The target is ArsD, the arsenical resistance operon trans-acting repressor from Eubacterium.

Target sequence: MKDETKFEIYEPARMTNEQKEQLRKITPLLDALIERDYSISIFNFATDEEEFLDHPIIGQALIMEGEGLLPITLINGEVKRMGTFPNNAEIGEWLQLNSEELLDILKVFREESGVGCSCGTCC

Starting nanobody, numbered sequentially along the chain: QVQLQESGGGLVQAGGSLRLSCAASGTTIRGNSMGWYRQAPGKERELVAGITSDGSTNYADSVKGRFTISRDNAKNTVYLQMNSLKPEDTAVYYCAVLLWGSPSERILPLYWGQGTQVTVSS

Predicted starting complex, target first:
Amino acid sequence: MKDETKFEIYEPARMTNEQKEQLRKITPLLDALIERDYSISIFNFATDEEEFLDHPIIGQALIMEGEGLLPITLINGEVKRMGTFPNNAEIGEWLQLNSEELLDILKVFREESGVGCSCGTCC
Amino acid sequence: QVQLQESGGGLVQAGGSLRLSCAASGTTIRGNSMGWYRQAPGKERELVAGITSDGSTNYADSVKGRFTISRDNAKNTVYLQMNSLKPEDTAVYYCAVLLWGSPSERILPLYWGQGTQVTVSS
Repeated sequence: MKDETKFEIYEPARMTNEQKEQLRKITPLLDALIERDYSISIFNFATDEEEFLDHPIIGQALIMEGEGLLPITLINGEVKRMGTFPNNAEIGEWLQLNSEELLDILKVFREESGVGCSCGTCC
Repeated sequence: QVQLQESGGGLVQAGGSLRLSCAASGTTIRGNSMGWYRQAPGKERELVAGITSDGSTNYADSVKGRFTISRDNAKNTVYLQMNSLKPEDTAVYYCAVLLWGSPSERILPLYWGQGTQVTVSS
């Protein structure tokens, strides 16, 4: 049974190019964790407005600063990061994955995606 | 609905002590940073002390060594112990729920209490 640690990200409706690149780098890990039944919730203000507005902390942050503090990441309801997305190492730390588990998850994800980077040219 | 209620203010002689309390309802303080601000007449409200969810603290230079912020998550309450009080500490003191997270250095008060008056006579 997987740890019941709840990982939540509240994303801005519109992302900067930097934020999009940050999200792109962690999406493979997040997808792999979701596949393995980790508690991962990703809310976007454009599609999940009610989840933002009904949240006592996120909702008030929106009232005060608009989307300027997003993305905000919570672990078991505690704010851990705001303004930027976490990286893979932080996600692994907060979800208590050891380095071997993290690498195994990322290797399996790449193999399932068919990217295969054993070649000399990197696919 | 998030509500914060301060208590413990009053009139005290210079050199004296007071302990302020802030009871929260409508949210738990366990996962939130909390803080105390103060506002003297004609001045801007300023952060006096902050405490993160994991217990790390931050103090304004003017109160370091004299004031101590603490939290009791089970009672959903934050405290400010004020020692060696000076007339310059005279202000309305406000409890706040703070948004305070990595990597942001910004501390944003999200909710405020009604305030409690502290008056330090010379």

Nothing here is measured experimentally; all structures and effects on binding are computational predictions.

## Trial 1: S102G and S104T

Does the S102G/S104T variant bind the target less well than the running best, the starting nanobody?

Result: Yes, far less well, according to the prediction. Both residues sit in the binder's CDR3 loop. S102 forms a backbone-to-backbone hydrogen bond with M82 on a target strand, which S104 only grazes. Glycine can still make such a bond, but the variant has no reliable pose to show what changes. Neither substitution is kept.

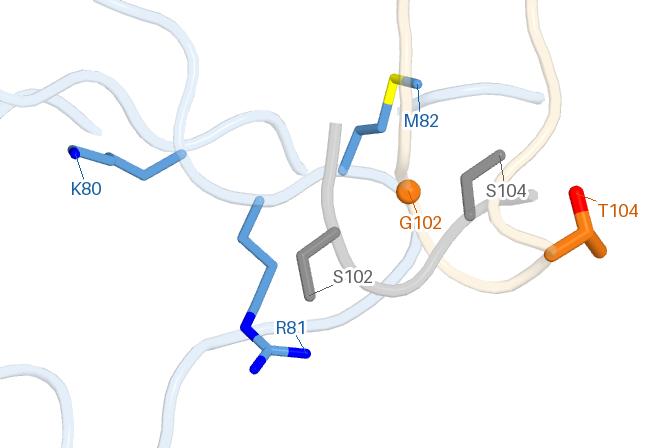
S102G and S104T overlaid on the earlier pose near target K80, R81 and M82, with old side chains gray, new ones orange and target residues blue. Each close-up shows one of several predicted models, with close polar atoms joined by dashes; some don't hold up in repeat predictions, and the text doesn't count them.

## Trial 2: L108I and P109L

If L108I and P109L were made, would binding to the target suffer?

Result: Yes, binding is predicted to suffer. In CDR3, L108 packs against the target's helical M64, and P109 brushes the same residue. Removing proline may relax the loop's shape, but the variant's placement is uncertain and the two effects cannot be separated. The starting design stays.

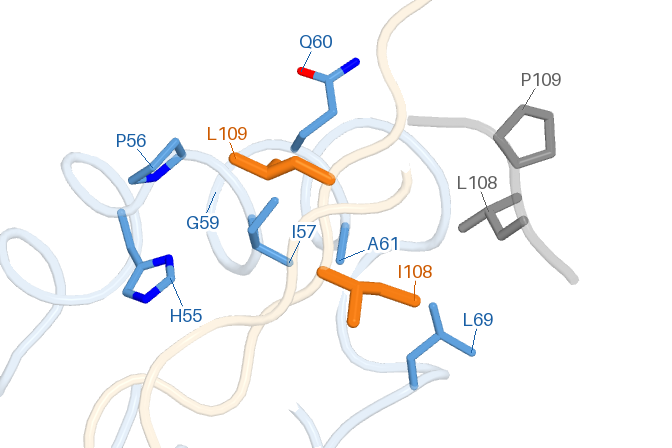
L108I and P109L overlaid on the earlier pose near target I57, Q60, A61 and L69.

## Trial 3: S53R and L110M

With S53R and L110M, is binding to the target tightened or loosened?

Result: Loosened, by the look of the prediction. S53 in CDR2 rests against target E78 and hydrogen-bonds to it. L110 in CDR3 lies on target I57 and Q60, with a backbone hydrogen bond to Q60. Arginine could in principle pair with glutamate, but it may be too long here, and methionine is floppier than leucine. No dependable pose emerges, and both are dropped.

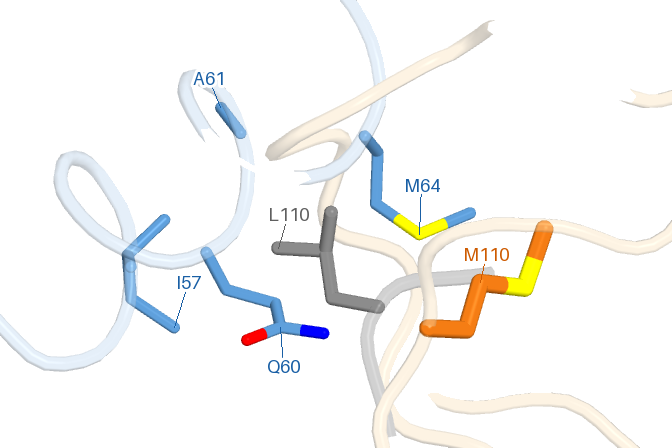
L110M overlaid on the earlier pose beside target I57, Q60, A61 and M64.

## Trial 4: G31S and L110Q

What are G31S and L110Q likely to do to binding?

Result: Likely diminish it sharply, the model says. G31 in CDR1 skims target G77, E78 and V79. Glutamine at binder position 110 replaces a hydrocarbon side chain with a polar one, plausibly a poor partner for target I57. The modelled complex is too uncertain to confirm this, and the running best is unchanged.

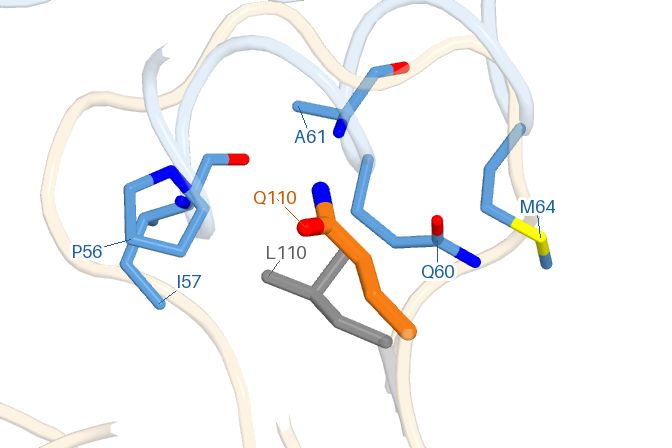
L110Q overlaid on the earlier pose beside target P56, I57, Q60 and M64.

## Trial 5: G101S and L108I

Does G101S with L108I improve binding, or is it a liability?

Result: It's a large predicted liability. G101 in CDR3 makes only glancing contact with target M82, while L108 leans on target M64. Serine adds a hydroxyl near a nonpolar side chain, which may be unrewarding, but without a credible pose the contacts cannot explain the drop. The pair is discarded.

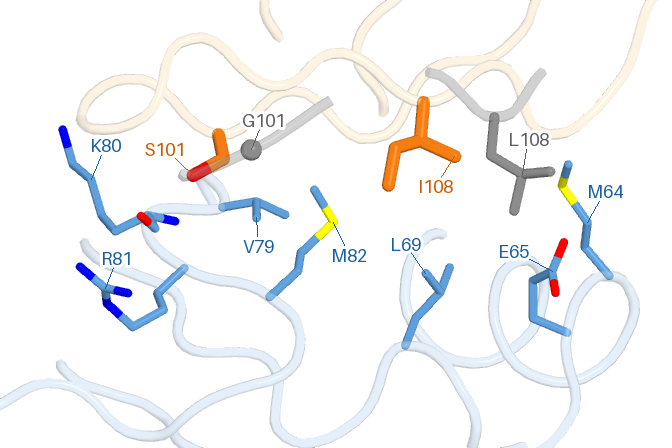
G101S and L108I with target M64, E65, L69 and V79 through M82.

## Trial 6: G31I, S102G and P103G

Does the G31I/S102G/P103G variant bind the target less well than the running best?

Result: Yes, it is predicted to bind less well. Isoleucine adds bulk where G31 hardly reaches the target. The glycines replace S102, bonded to the backbone of target M82, and P103, which rests on target R81. The variant cannot be placed with confidence, so the cause stays open and nothing carries forward.

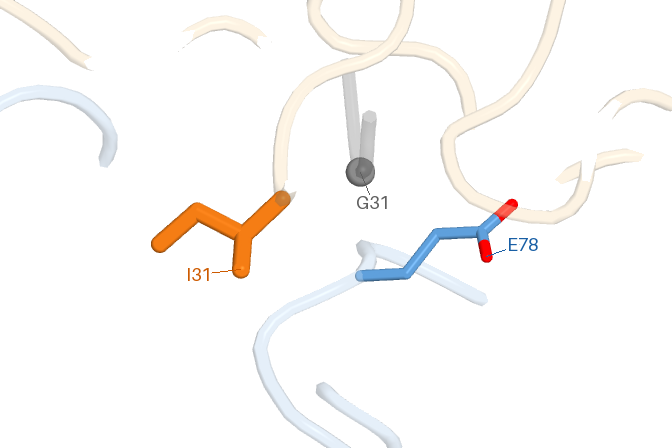
G31I beside target E78.

## Trial 7: G31L, L99T and L110I

If G31L, L99T and L110I were made, would binding to the target suffer?

Result: Yes, predicted binding would suffer badly. L99 in CDR3 covers target V79 and M82, a hydrophobic patch that the shorter, more polar threonine probably suits less well. Meanwhile, L110I reshapes the side chain facing target I57 and Q60, and G31L enlarges CDR1. With no settled pose to apportion the loss, all three are set aside.

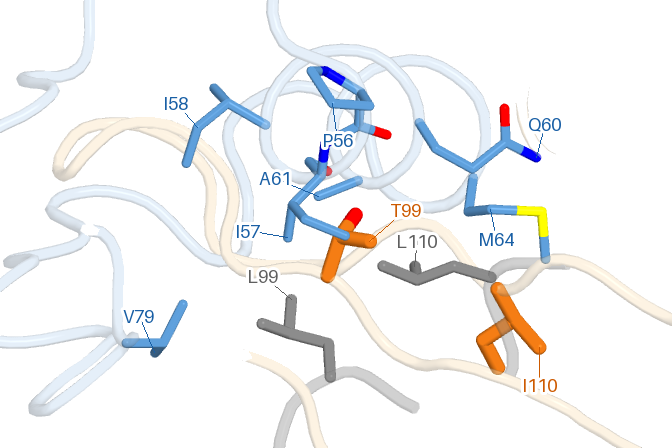
L99T and L110I overlaid on the earlier pose near target I57, Q60, M64 and V79.

## Trial 8: G31I, T52N and S102G

With G31I, T52N and S102G, is binding to the target tightened or loosened?

Result: Loosened, going by the model. T52 in CDR2 has no lasting contact with the target, so asparagine might act indirectly, through the loop's shape. The other substitutions again alter the residues near target G77 and M82. The pose is unreliable and offers no explanation. The starting design remains the running best.

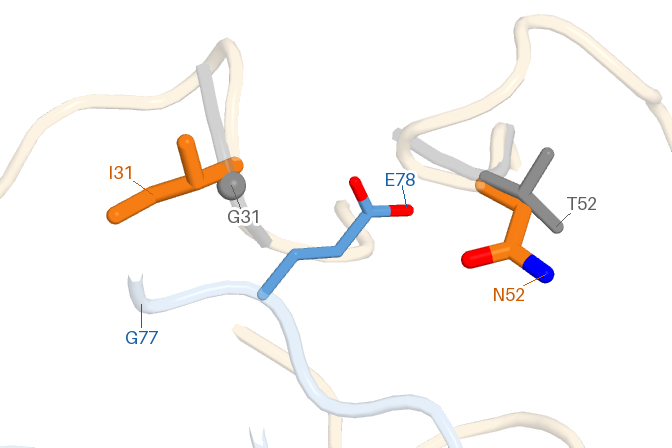
G31I and T52N overlaid on the earlier pose near target G77 and E78.

## Trial 9: G31I, S53T and L108I

What are G31I, S53T and L108I likely to do to binding?

Result: Likely enhance it, by a wide predicted margin. I31 packs against G77 in a target loop, which the binder's glycine only skimmed. T53 keeps serine's hydrogen bond and packing with target E78 while adding a methyl group. At binder position 108, the contact moves from target M64 to L69, another hydrophobic partner.

A closer nonpolar fit plausibly explains the gain, though no single substitution can take the credit. G31I and L108I both appeared in weaker variants, so their value seems to depend on what accompanies them. All three enter the new running best.

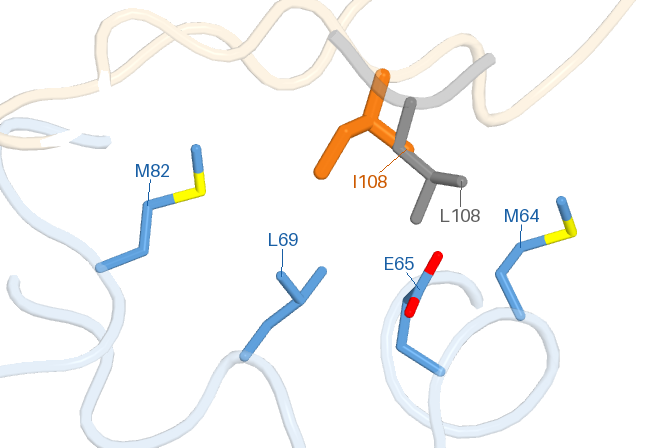
L108I with target M64, E65, L69 and M82.

## Trial 10: S56G and S102G

Does S56G with S102G improve binding, or is it a liability?

Result: It's a serious liability in the prediction. The binder's S56, in CDR2, makes no consistent target contact, while S102 still pairs with the backbone of target M82. Adding glycine to two loops may leave them too mobile, but there is no trustworthy pose to check. The trial 9 design stays.

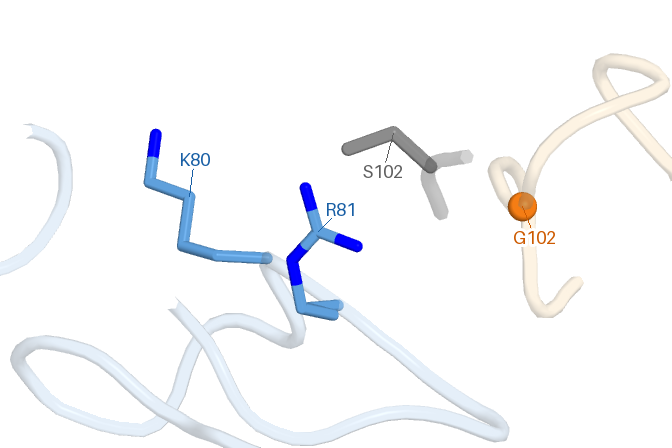
S102G overlaid on the earlier pose near target K80 and R81.

## Trial 11: I31L, G101R and R106A

Does the I31L/G101R/R106A variant bind the target less well than the running best?

Result: Yes, its predicted binding is much weaker. Alanine cannot make the salt bridge that R106 in CDR3 forms with target E65. G101R puts a positive charge where glycine grazed target K80 and M82, and might be repelled by that lysine. I31L reshapes the side chain on target G77. Any of these could matter, since the model finds no convincing pose, and none is kept.

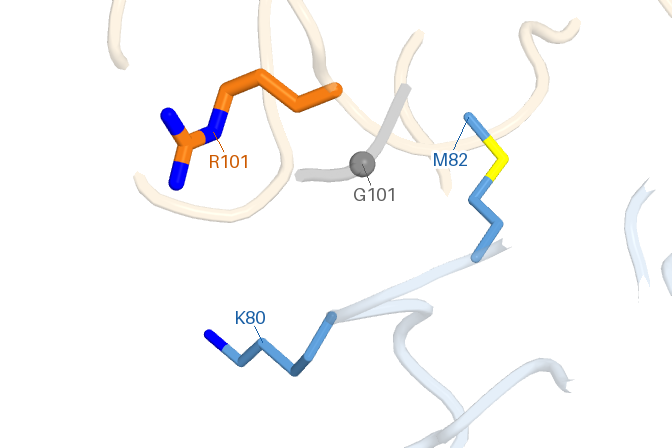
G101R overlaid on the earlier pose beside target K80 and M82.

## Trial 12: R30S and V97L

If R30S and V97L were made, would binding to the target suffer?

Result: No, binding is actually predicted to improve. V97, at the base of CDR3, scarcely reaches target I57, whereas the longer leucine packs against it. Position 30 in CDR1 makes no stable target contact as either arginine or serine. The added hydrophobic packing is the likelier explanation, although V97L is not tested alone. Both join the running best.

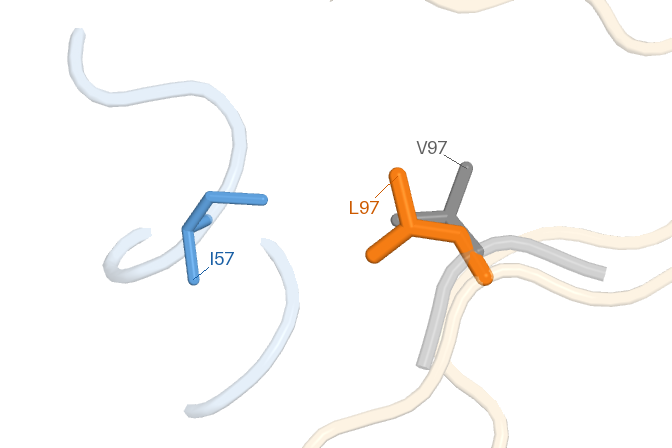
V97L beside target I57.

## Trial 13: I31V, G101I and L110F

With I31V, G101I and L110F, is binding to the target tightened or loosened?

Result: Loosened considerably, as modelled. In the running best, I31 lies against target G77 and E78, and L110 against target I57, Q60 and A61. Valine shortens the first side chain, phenylalanine may crowd the helix at the second, and G101I adds branched bulk near target M82. An uncertain pose leaves these as guesses, and the trial 12 design stays.

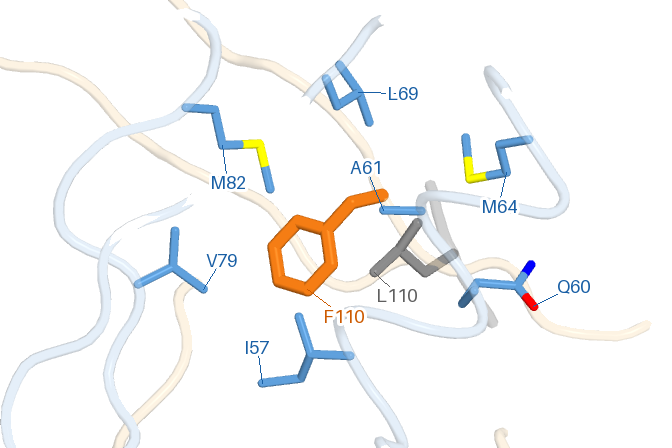
L110F with target I57, Q60, A61, M64 and L69.

## Trial 14: S102G and P103G

What are S102G and P103G likely to do to binding?

Result: Likely nothing much, as predicted binding is about the same. G102 loses the backbone hydrogen bond to target M82 and merely brushes target K80 and R81. G103 gives up proline's packing on R81. Those contacts therefore look dispensable in this design, but with no clear gain, the running best holds.

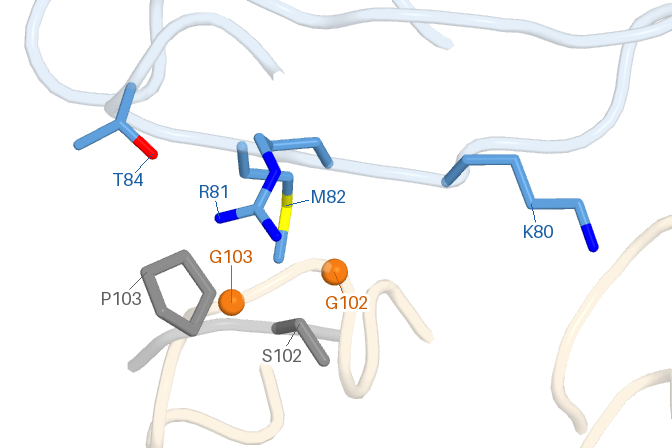
S102G and P103G with target K80, R81, M82 and T84.

## Trial 15: I31G, W100S and S102G

Does the combination of I31G, W100S and S102G improve binding, or is it a liability?

Result: It's a predicted liability. Returning to G31 trades packing on target G77 and E78 for faint contact. In CDR3, W100 only grazes target M82, and serine does little more with V79 and M82. G102 again lacks the backbone bond. Since that loss was tolerated in trial 14, suspicion falls on the missing isoleucine or on tryptophan's possible role in supporting the loop. None is kept.

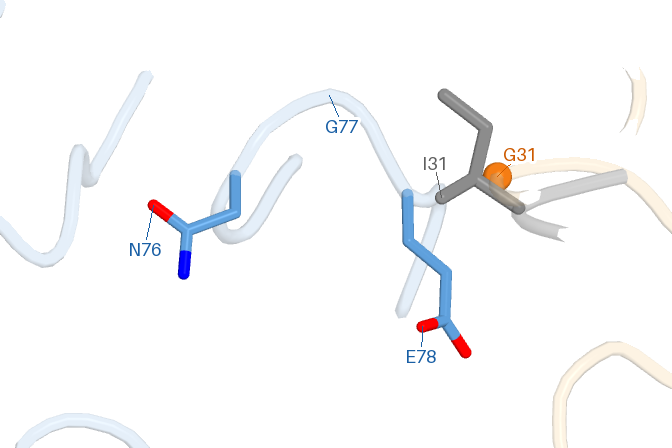
I31G beside target N76, G77 and E78.

## Trial 16: L98I, G101P and S102G

Does the L98I/G101P/S102G variant bind the target less well than the running best?

Result: No, it is predicted to bind better. Where G101 just brushed target M82, P101 packs against V79, K80 and M82. Its compact ring may both cover the strand and steady CDR3. G102 loses contact with the target, and position 98 has no regular contact before or after. Elsewhere, the binder's I108 gains packing on target M82 while P103 leaves target R81. Proline looks the likeliest contributor, but it is not isolated, and all three carry forward.

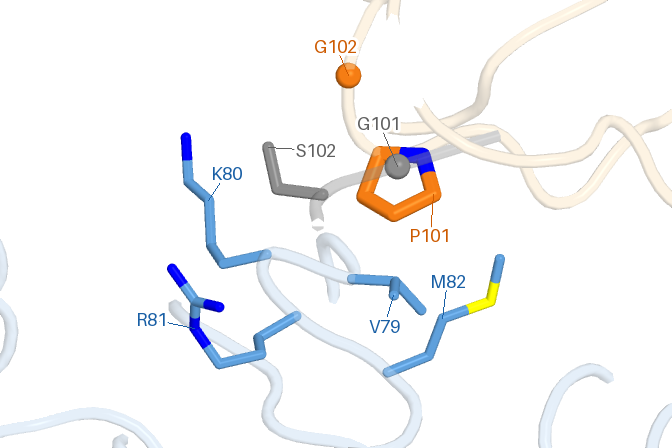
G101P and S102G with target V79, K80, R81 and M82.

## What the predictions favor

The trial 16 design is the overall best, with a confidently modelled interface and far better predicted binding than the start. It carries R30S, G31I, S53T, V97L, L98I, G101P, S102G and L108I.

Final sequence: QVQLQESGGGLVQAGGSLRLSCAASGTTISINSMGWYRQAPGKERELVAGITTDGSTNYADSVKGRFTISRDNAKNTVYLQMNSLKPEDTAVYYCALILWPGPSERIIPLYWGQGTQVTVSS

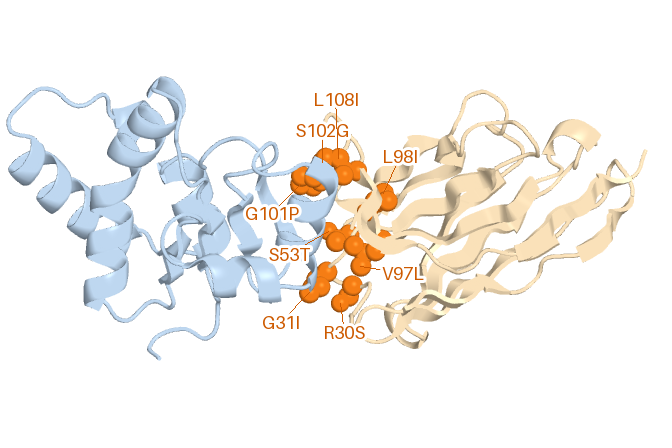
The final complex, with the target pale blue, the binder pale orange and side chains that differ from the start as orange spheres.

The predictions favor mostly aliphatic packing across a target helix and strand. On the helix, the binder's L97 meets I57, L110 covers I57, Q60 and A61, and Y111 lies on P56 and Q60. Along the strand and nearby loops, I31 meets target G77 and E78, L99 covers V79 and M82, P101 spans V79, K80 and M82, and I108 links L69 with M82.

The favored polar contacts are a small hydroxyl side chain at binder position 53 for target E78 and arginine at 106 for target E65. Hydrogen bonds also join the L110 backbone to target Q60 and Y111 to the target's P56 backbone. Contacts from binder positions 102 and 103 appear optional.

The predictions discourage replacing L110, since methionine, glutamine, isoleucine and phenylalanine all appear only in weaker variants. The same goes for threonine at 99, arginine at 53, alanine at 106, and serine, arginine or isoleucine at 101. Each came with other substitutions, so these are cautions rather than individual verdicts.